Antibody variants against a bacterial S1 motif domain

The target is the S1 motif domain of polyribonucleotide nucleotidyltransferase from Acinetobacter baumannii.

Target sequence: GKIYDGKVIRIVEFGAFVNIMPGTDGLLHISQISNERIANVTDVLKEGQEVKVQVQDVDNRGRIKLTMK

Starting antibody Fv, with its heavy chain (HC) and light chain (LC) each numbered sequentially: VH: QVQLVQSGAEVKKPGASVKVSCKAFGYEDTGYADHWVRQAPGQGLEWVGWIEEIENHTKYAQKFQGRVTMTRDTSISTAYMELSRLRSDDTAVYYCARLLISSSLRIEYVWGQGTMVTVSS VL: DIQMTQSPSSVSASVGDRVTIACRASQDVSSFLNWYQQRPGKAPQLLIYAADTLQSGVPSRFSGSGSGTDFTLTINSLQPEDFATYYCQQSYREPFTFGGGTKLEIK

The predicted pose of the binder on its target:
Amino acid sequence: GKIYDGKVIRIVEFGAFVNIMPGTDGLLHISQISNERIANVTDVLKEGQEVKVQVQDVDNRGRIKLTMK
Amino acid sequence: QVQLVQSGAEVKKPGASVKVSCKAFGYEDTGYADHWVRQAPGQGLEWVGWIEEIENHTKYAQKFQGRVTMTRDTSISTAYMELSRLRSDDTAVYYCARLLISSSLRIEYVWGQGTMVTVSS
Amino acid sequence: DIQMTQSPSSVSASVGDRVTIACRASQDVSSFLNWYQQRPGKAPQLLIYAADTLQSGVPSRFSGSGSGTDFTLTINSLQPEDFATYYCQQSYREPFTFGGGTKLEIK
Repeated sequence: GKIYDGKVIRIVEFGAFVNIMPGTDGLLHISQISNERIANVTDVLKEGQEVKVQVQDVDNRGRIKLTMK
Repeated sequence: QVQLVQSGAEVKKPGASVKVSCKAFGYEDTGYADHWVRQAPGQGLEWVGWIEEIENHTKYAQKFQGRVTMTRDTSISTAYMELSRLRSDDTAVYYCARLLISSSLRIEYVWGQGTMVTVSS
Repeated sequence: DIQMTQSPSSVSASVGDRVTIACRASQDVSSFLNWYQQRPGKAPQLLIYAADTLQSGVPSRFSGSGSGTDFTLTINSLQPEDFATYYCQQSYREPFTFGGGTKLEIK
């Protein structure tokens, strides 16, 4: 439930990797950026951008899933 | 290192379907998506589509929409591309390419060896 | 769709030469541009991503430059293993289209 002040580090086709604390990055999936449909991540985010995100889940590979919704 | 091994060559008649498999070997926790790319004999590369591992979200190039289905079976580390209603101009080598992203966020694409699909009457 | 145009379509060169290959996008793709090498009979291999970042294990004689719509792959001091076809690909928006390729041949 905690909201982090994150920074977009890397944009990929399906989302963005966002640093939420030192040494900790999570994946912001394209479906989690907005309630409006997003066709391309690059339409709404750029590398270096500051964003507010929450941890949604941790998947079975230990990857941190983030959301902006 | 991750290696991709694709299923063997296929010969099909027009109107049939083909399902190509792409099995990943090695350390998998850096893999995020599989792209499918084809190359007709003597021609360049053409993007078919992709499937991502997080939500199994798929996107296909418009010319394949309605004829292609991409799936994954994570229990055996295998991605699939099925192309239906085959035509002679679908004759090509079909490649899978797996997107790996390291803990330092460096990007790598690992390619399978390719699967020749020949469509002839 | 974003069209990717490569030039030249082929080039003849000798070992030791410097070669440049151009790629132009029909619209701005920022720095989301990959370069691939495909040797005859082999799958493509990533050389460069994000316009200028070398893939691990790629020799330093390869370099990429550009942003927006105009991109260049440069090979300094060609080696025998560099004779191949080179493709650019934009990763900015789907479909992730490739250029038509540039075949680099031995003179």

All structures and binding outcomes described here are computed predictions, not measurements.

Are HC E52N, E55Q and H57W together likely to make the binder stickier toward the target?

Prediction: No, likely far less sticky. In CDR-H2 of the starting design, HC Glu52 lies against target Phe14 and hydrogen bonds to target His29, HC Glu55 forms a salt bridge with target Lys65, and HC His57 grazes target His29. The mutations remove two negative charges and add bulk, but the design cannot be placed reliably on the target, so the cause is uncertain. The starting design remains the parent, the best so far and the base for new mutations.

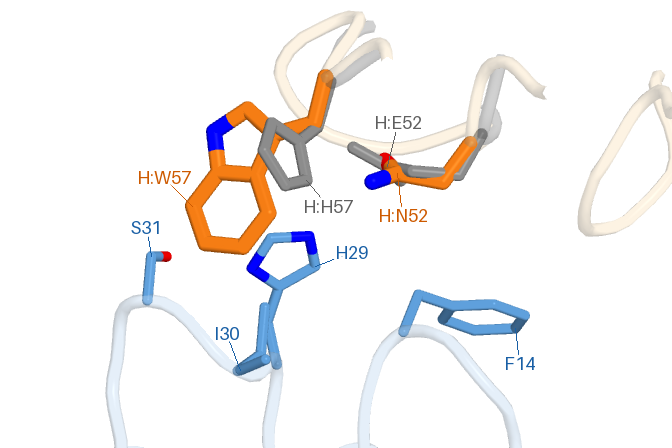
HC H57W and E52N, overlaid on the parent's pose near target Phe14, His29, Ile30 and Ser31, with old side chains gray, new ones orange and target residues blue. These views use one predicted model apiece and draw its polar contacts as dashes; the text counts only contacts that most of the models share.

Would you expect HC I101L and I107P with LC Y92M to help this binder engage the target?

Prediction: No, they should hinder engagement. In the parent's CDR-H3, HC Ile101 rests on target Phe17 and HC Ile107 brushes target Arg10 and Val12. LC Tyr92, in CDR-L3, meets target Thr42 through packing and a backbone hydrogen bond. Proline could distort CDR-H3, but with no dependable pose and three simultaneous changes, none can be singled out. The parent stays.

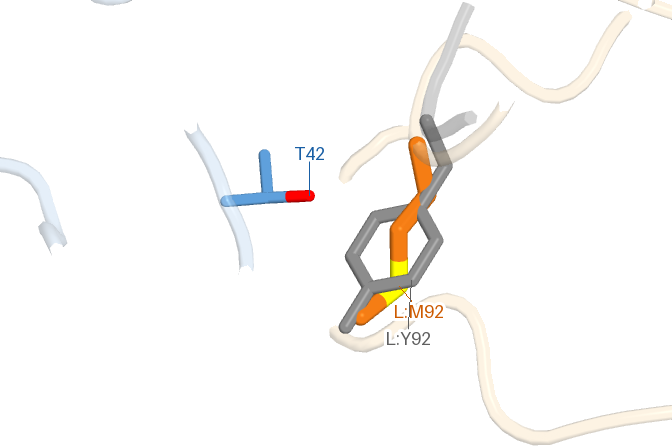
LC Y92M beside target Thr42.

Is HC G31F an upgrade over the parent for binding?

Prediction: Yes, it is modelled as a large upgrade. HC Gly31, in CDR-H1, offers only backbone hydrogen bonds to target Arg61 and Arg63. Phenylalanine instead nestles among target Phe14, Phe17, Leu27, Arg63 and Lys65, while the backbone of HC Thr30 now bonds to target Arg63. Elsewhere, HC Glu55 gains a hydrogen bond to target Ser31, HC Tyr109 loses its bond to target Glu13, and HC Tyr32 and Leu99 come off target Phe14. Covering a hydrophobic patch with a ring probably outweighs those losses. This design becomes the parent.

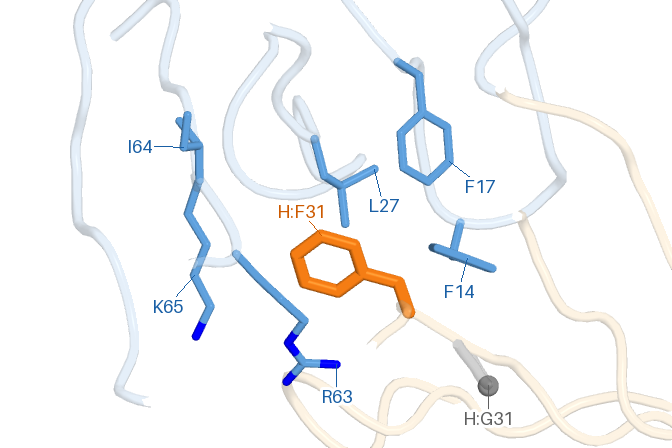
HC G31F among target Phe14, Phe17, Leu27, Arg63, Ile64 and Lys65, with the old binder overlaid on the new pose.

Are HC A33G and E52Y with LC Y92N likely to make the binder stickier?

Prediction: No, likely much less sticky. In the parent, HC Ala33 and Glu52 both touch target Phe14, the glutamate bonds to target His29, and LC Tyr92 covers target Thr42. Tyrosine may crowd HC position 52 while the smaller replacements give up packing, but no trustworthy pose emerges to support either idea. The mutations are dropped.

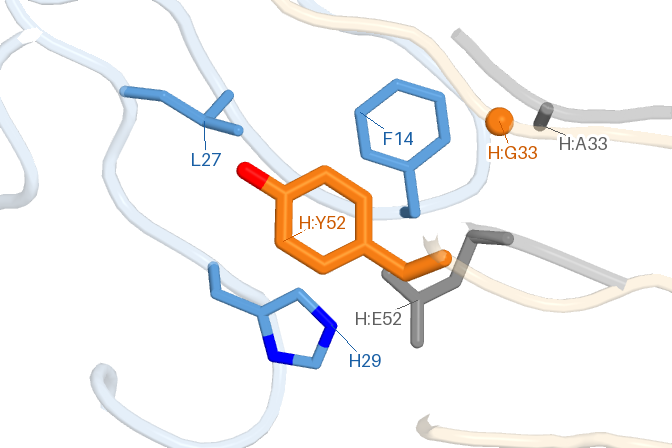
HC E52Y and A33G near target Phe14, Leu27 and His29.

Would you expect LC A50F to help the binder engage the target?

Prediction: No, it should hinder engagement. LC Ala50, in CDR-L2, just reaches target Arg10, and phenylalanine only skims target Glu47. Meanwhile, packing is lost between HC Ile107 and target Arg10, and between LC Phe32 and target Glu47. The ring seems to disturb its neighbours without finding a surface of its own, and alanine is kept.

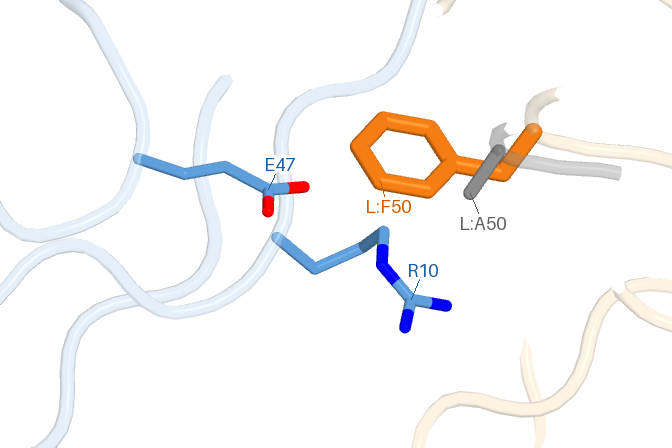
LC A50F with target Arg10 and Glu47.

Is the combination of HC F31M, K59T and L105R an upgrade for binding?

Prediction: No, it is a steep predicted downgrade. HC Met31 keeps contact with target Phe14, Leu27 and Lys65 but lets go of target Phe17 and Arg63. HC position 59 makes only glancing contact either way. In CDR-H3, HC Arg105 trades leucine's packing against target Arg10 for a salt bridge to target Asp25, and elsewhere HC His35 loses its hydrogen bond to target Glu13. Thinner coverage of the hydrophobic patch may contribute, though the effects cannot be separated. The parent stays.

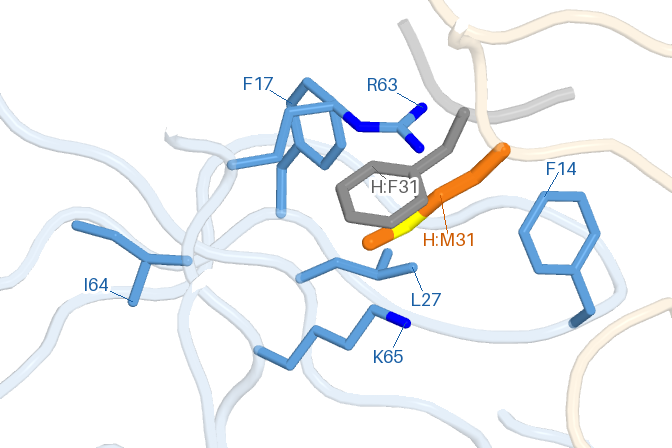
HC F31M among target Phe14, Phe17, Leu27, Arg63, Ile64 and Lys65.

Is HC H57Y likely to make the binder stickier toward the target?

Prediction: Yes, likely stickier. Histidine at this CDR-H2 position only grazes target His29, Ile30 and Arg37, whereas tyrosine settles against target His29, Ile30 and Ser31. The larger ring probably closes a gap that histidine leaves open. HC H57Y joins G31F in the new parent.

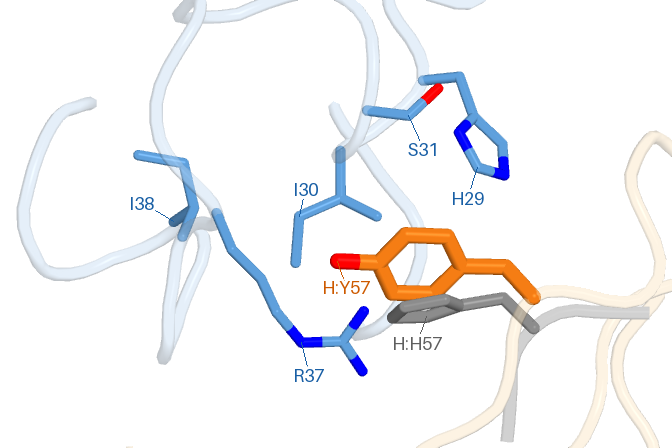
HC H57Y near target His29, Ile30, Ser31, Arg37 and Ile38.

Would you expect LC F32D to help this binder engage the target?

Prediction: No, it should weaken engagement. LC Phe32, in CDR-L1, lies against target Ile11 and Thr42, while aspartate keeps only a faint touch on the threonine. A short, charged side chain is presumably a poor partner for the nonpolar isoleucine. Phenylalanine is retained.

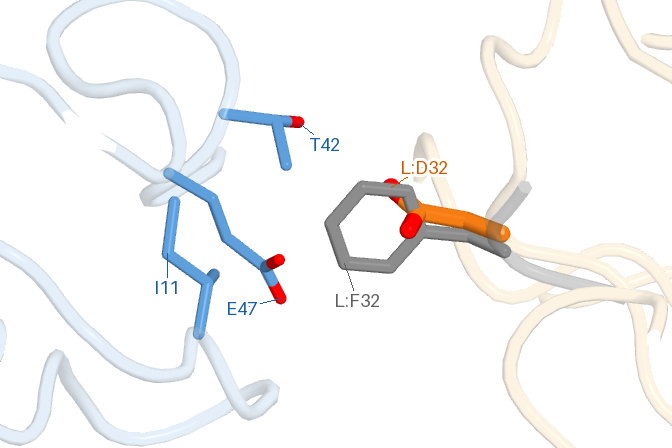
LC F32D with target Ile11, Thr42 and Glu47.

Is LC Y49Q an upgrade over the parent for binding?

Prediction: No, it is a computed downgrade. The framework residue LC Tyr49 makes marginal contact with target Arg10, and glutamine makes no lasting contact with the target. So small a change in contacts does not explain the result. Tyrosine stays.

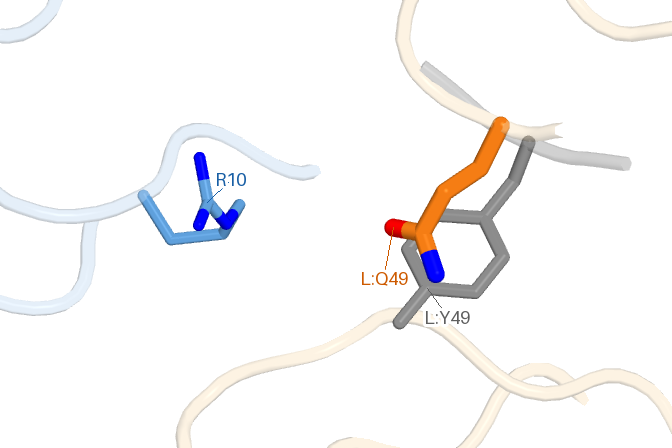
LC Y49Q and target Arg10.

Are HC A33T with LC R93Q and F96A likely to make the binder stickier?

Prediction: No, likely far less sticky. HC Thr33 touches target Phe14 as alanine does. In CDR-L3, LC Gln93 stays against target Asn40 but lacks arginine's salt bridge to target Asp43, and LC Ala96 falls short of target Glu13, which phenylalanine reaches. HC His35 also loses its packing and hydrogen bond with that glutamate. The combined losses around these acidic target residues may account for the drop. The parent is unchanged.

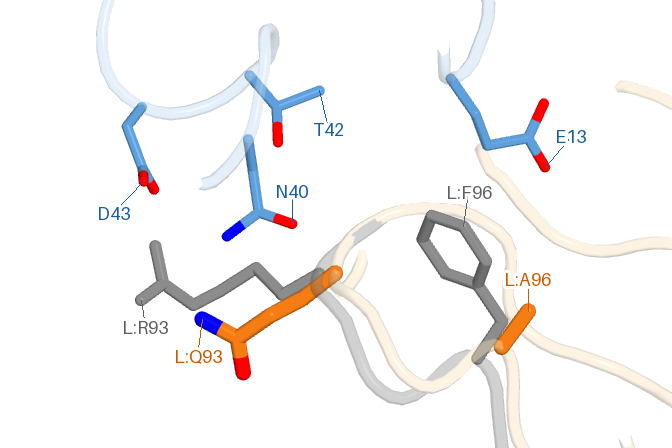
LC R93Q and F96A with target Glu13, Asn40, Thr42 and Asp43.

Would you expect LC F96R to help the binder engage the target?

Prediction: No, modelled engagement seems about the same. Arginine lies against target Glu13 just as LC Phe96 does, and no salt bridge appears despite their opposite charges. Reaching the glutamate may matter more here than having a ring. The parent keeps phenylalanine.

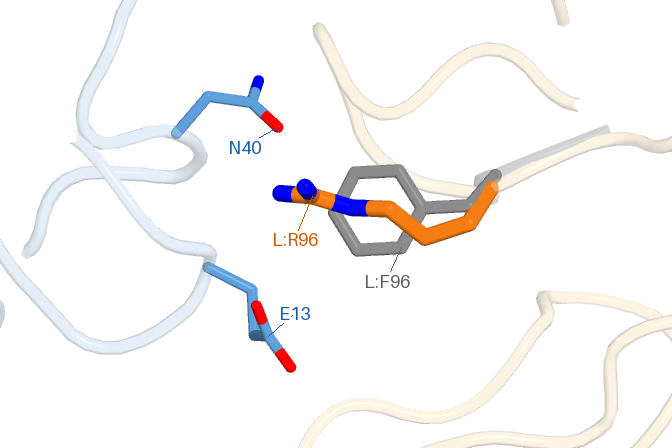
LC F96R near target Glu13 and Asn40.

Is the combination of HC D29Y, F31W and E52H an upgrade for binding?

Prediction: No, it is an expected downgrade. HC position 29, in CDR-H1, stays at the fringe near target Arg61. HC Trp31 covers the same target residues as phenylalanine, and HC His52 preserves glutamate's contacts with target Phe14 and His29. However, HC Glu55 slips off target His29 and HC Ile101 off target Val12. Bulkier side chains may shift the fit, but the contacts do not show which mutation is responsible. None is carried forward.

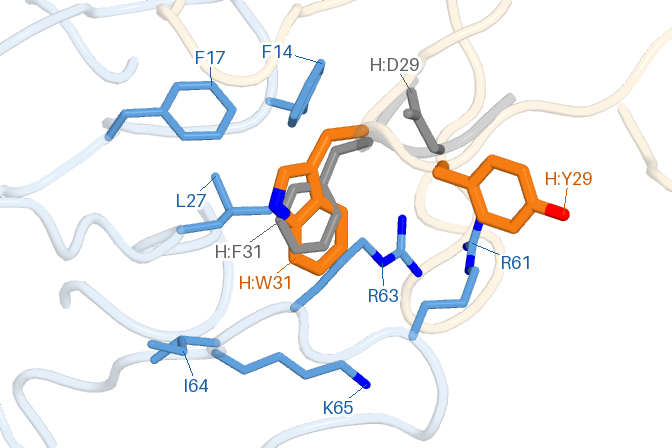
HC F31W and D29Y with target Phe14, Phe17, Leu27, Arg61, Arg63, Ile64 and Lys65.

Are HC E52D and I101V with LC E94V likely to make the binder stickier?

Prediction: Yes, likely stickier. The shorter HC Asp52 stops packing against target His29 but still hydrogen bonds to it and touches target Phe14, which HC Ile54 now reaches too. HC Val101 stays on target Phe17 while giving up target Val12. LC Val94 keeps the hydrogen bond to target Asn40, which uses the backbone of CDR-L3. Smaller side chains may let the loops sit more snugly, though no single mutation can take the credit. All three pass into the new parent.

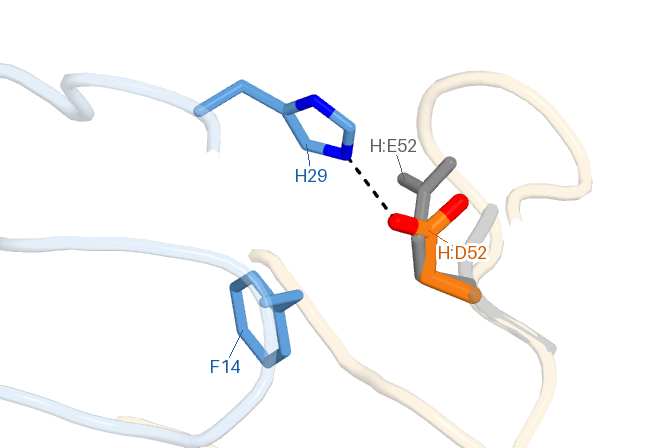
HC E52D beside target Phe14 and His29.

Would you expect HC Y57F to help this binder engage the target?

Prediction: No, engagement is expected to be largely unaffected. Without the hydroxyl, the ring still rests on target His29, Ile30 and Ser31 but loses its packing and hydrogen bond with target Arg37. HC Lys59 also loses its bond to the backbone of target Ala39. This suggests that the ring supplies most of tyrosine's benefit. The parent keeps HC Tyr57.

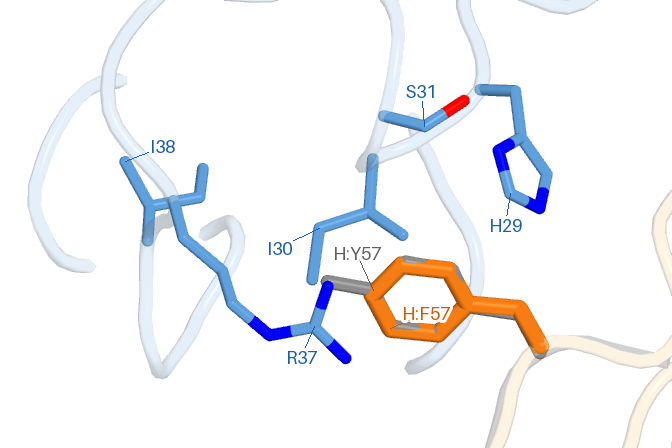
HC Y57F near target His29, Ile30, Ser31, Arg37 and Ile38.

Is HC E53G an upgrade over the parent for binding?

Prediction: No, it is modelled as a sideways move. Glycine removes the salt bridge from HC Glu53, in CDR-H2, to target Arg63. HC Glu55 also loses its hydrogen bond to target Ser31, while HC Ala33 gains contact with target Glu13. The salt bridge may be worth little, as is common when water competes for the charges, or the new packing may offset it. Glutamate stays.

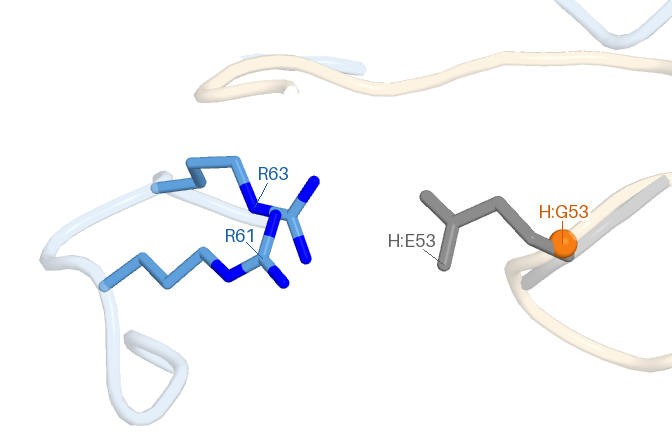
HC E53G with target Arg61 and Arg63.

The best design overall carries HC G31F, E52D, H57Y and I101V with LC E94V. Its interface is modelled with confidence, and it is predicted to bind far better than the starting design.

Final sequence: VH: QVQLVQSGAEVKKPGASVKVSCKAFGYEDTFYADHWVRQAPGQGLEWVGWIDEIENYTKYAQKFQGRVTMTRDTSISTAYMELSRLRSDDTAVYYCARLLVSSSLRIEYVWGQGTMVTVSS VL: DIQMTQSPSSVSASVGDRVTIACRASQDVSSFLNWYQQRPGKAPQLLIYAADTLQSGVPSRFSGSGSGTDFTLTINSLQPEDFATYYCQQSYRVPFTFGGGTKLEIK

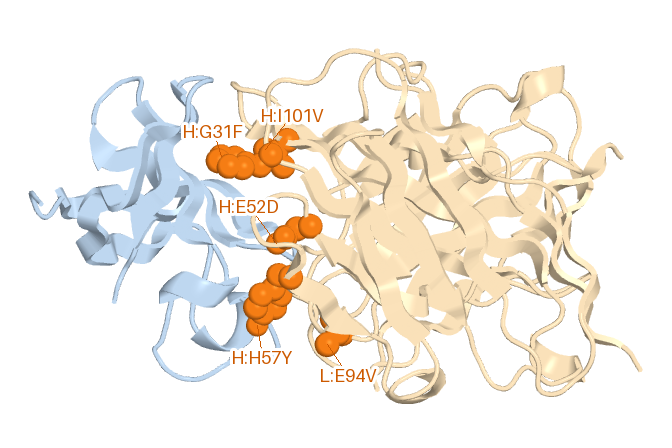
The final complex, with the target pale blue, the binder pale orange and side chains that differ from the start as orange spheres.

Above all, the predictions favor phenylalanine at HC position 31, covering target Phe14, Phe17 and Leu27. They also favor tyrosine or phenylalanine at HC 57, against target His29 to Ser31, and keeping LC Phe32 over target Ile11 and Thr42. At LC 96, either phenylalanine or arginine serves to reach target Glu13. With less certainty, because the evidence comes from combined mutations, they favor an acidic side chain at HC 52 for target His29, a compact branched one at HC 101 for target Phe17, and arginine at LC 93 for target Asp43.

The predictions argue against aspartate at LC 32, glutamine at LC 49 and a bulky ring at LC 50. The hydroxyl at HC 57 and the salt bridge at HC 53 each appear dispensable, so this target seems to reward well-placed rings more than those polar contacts.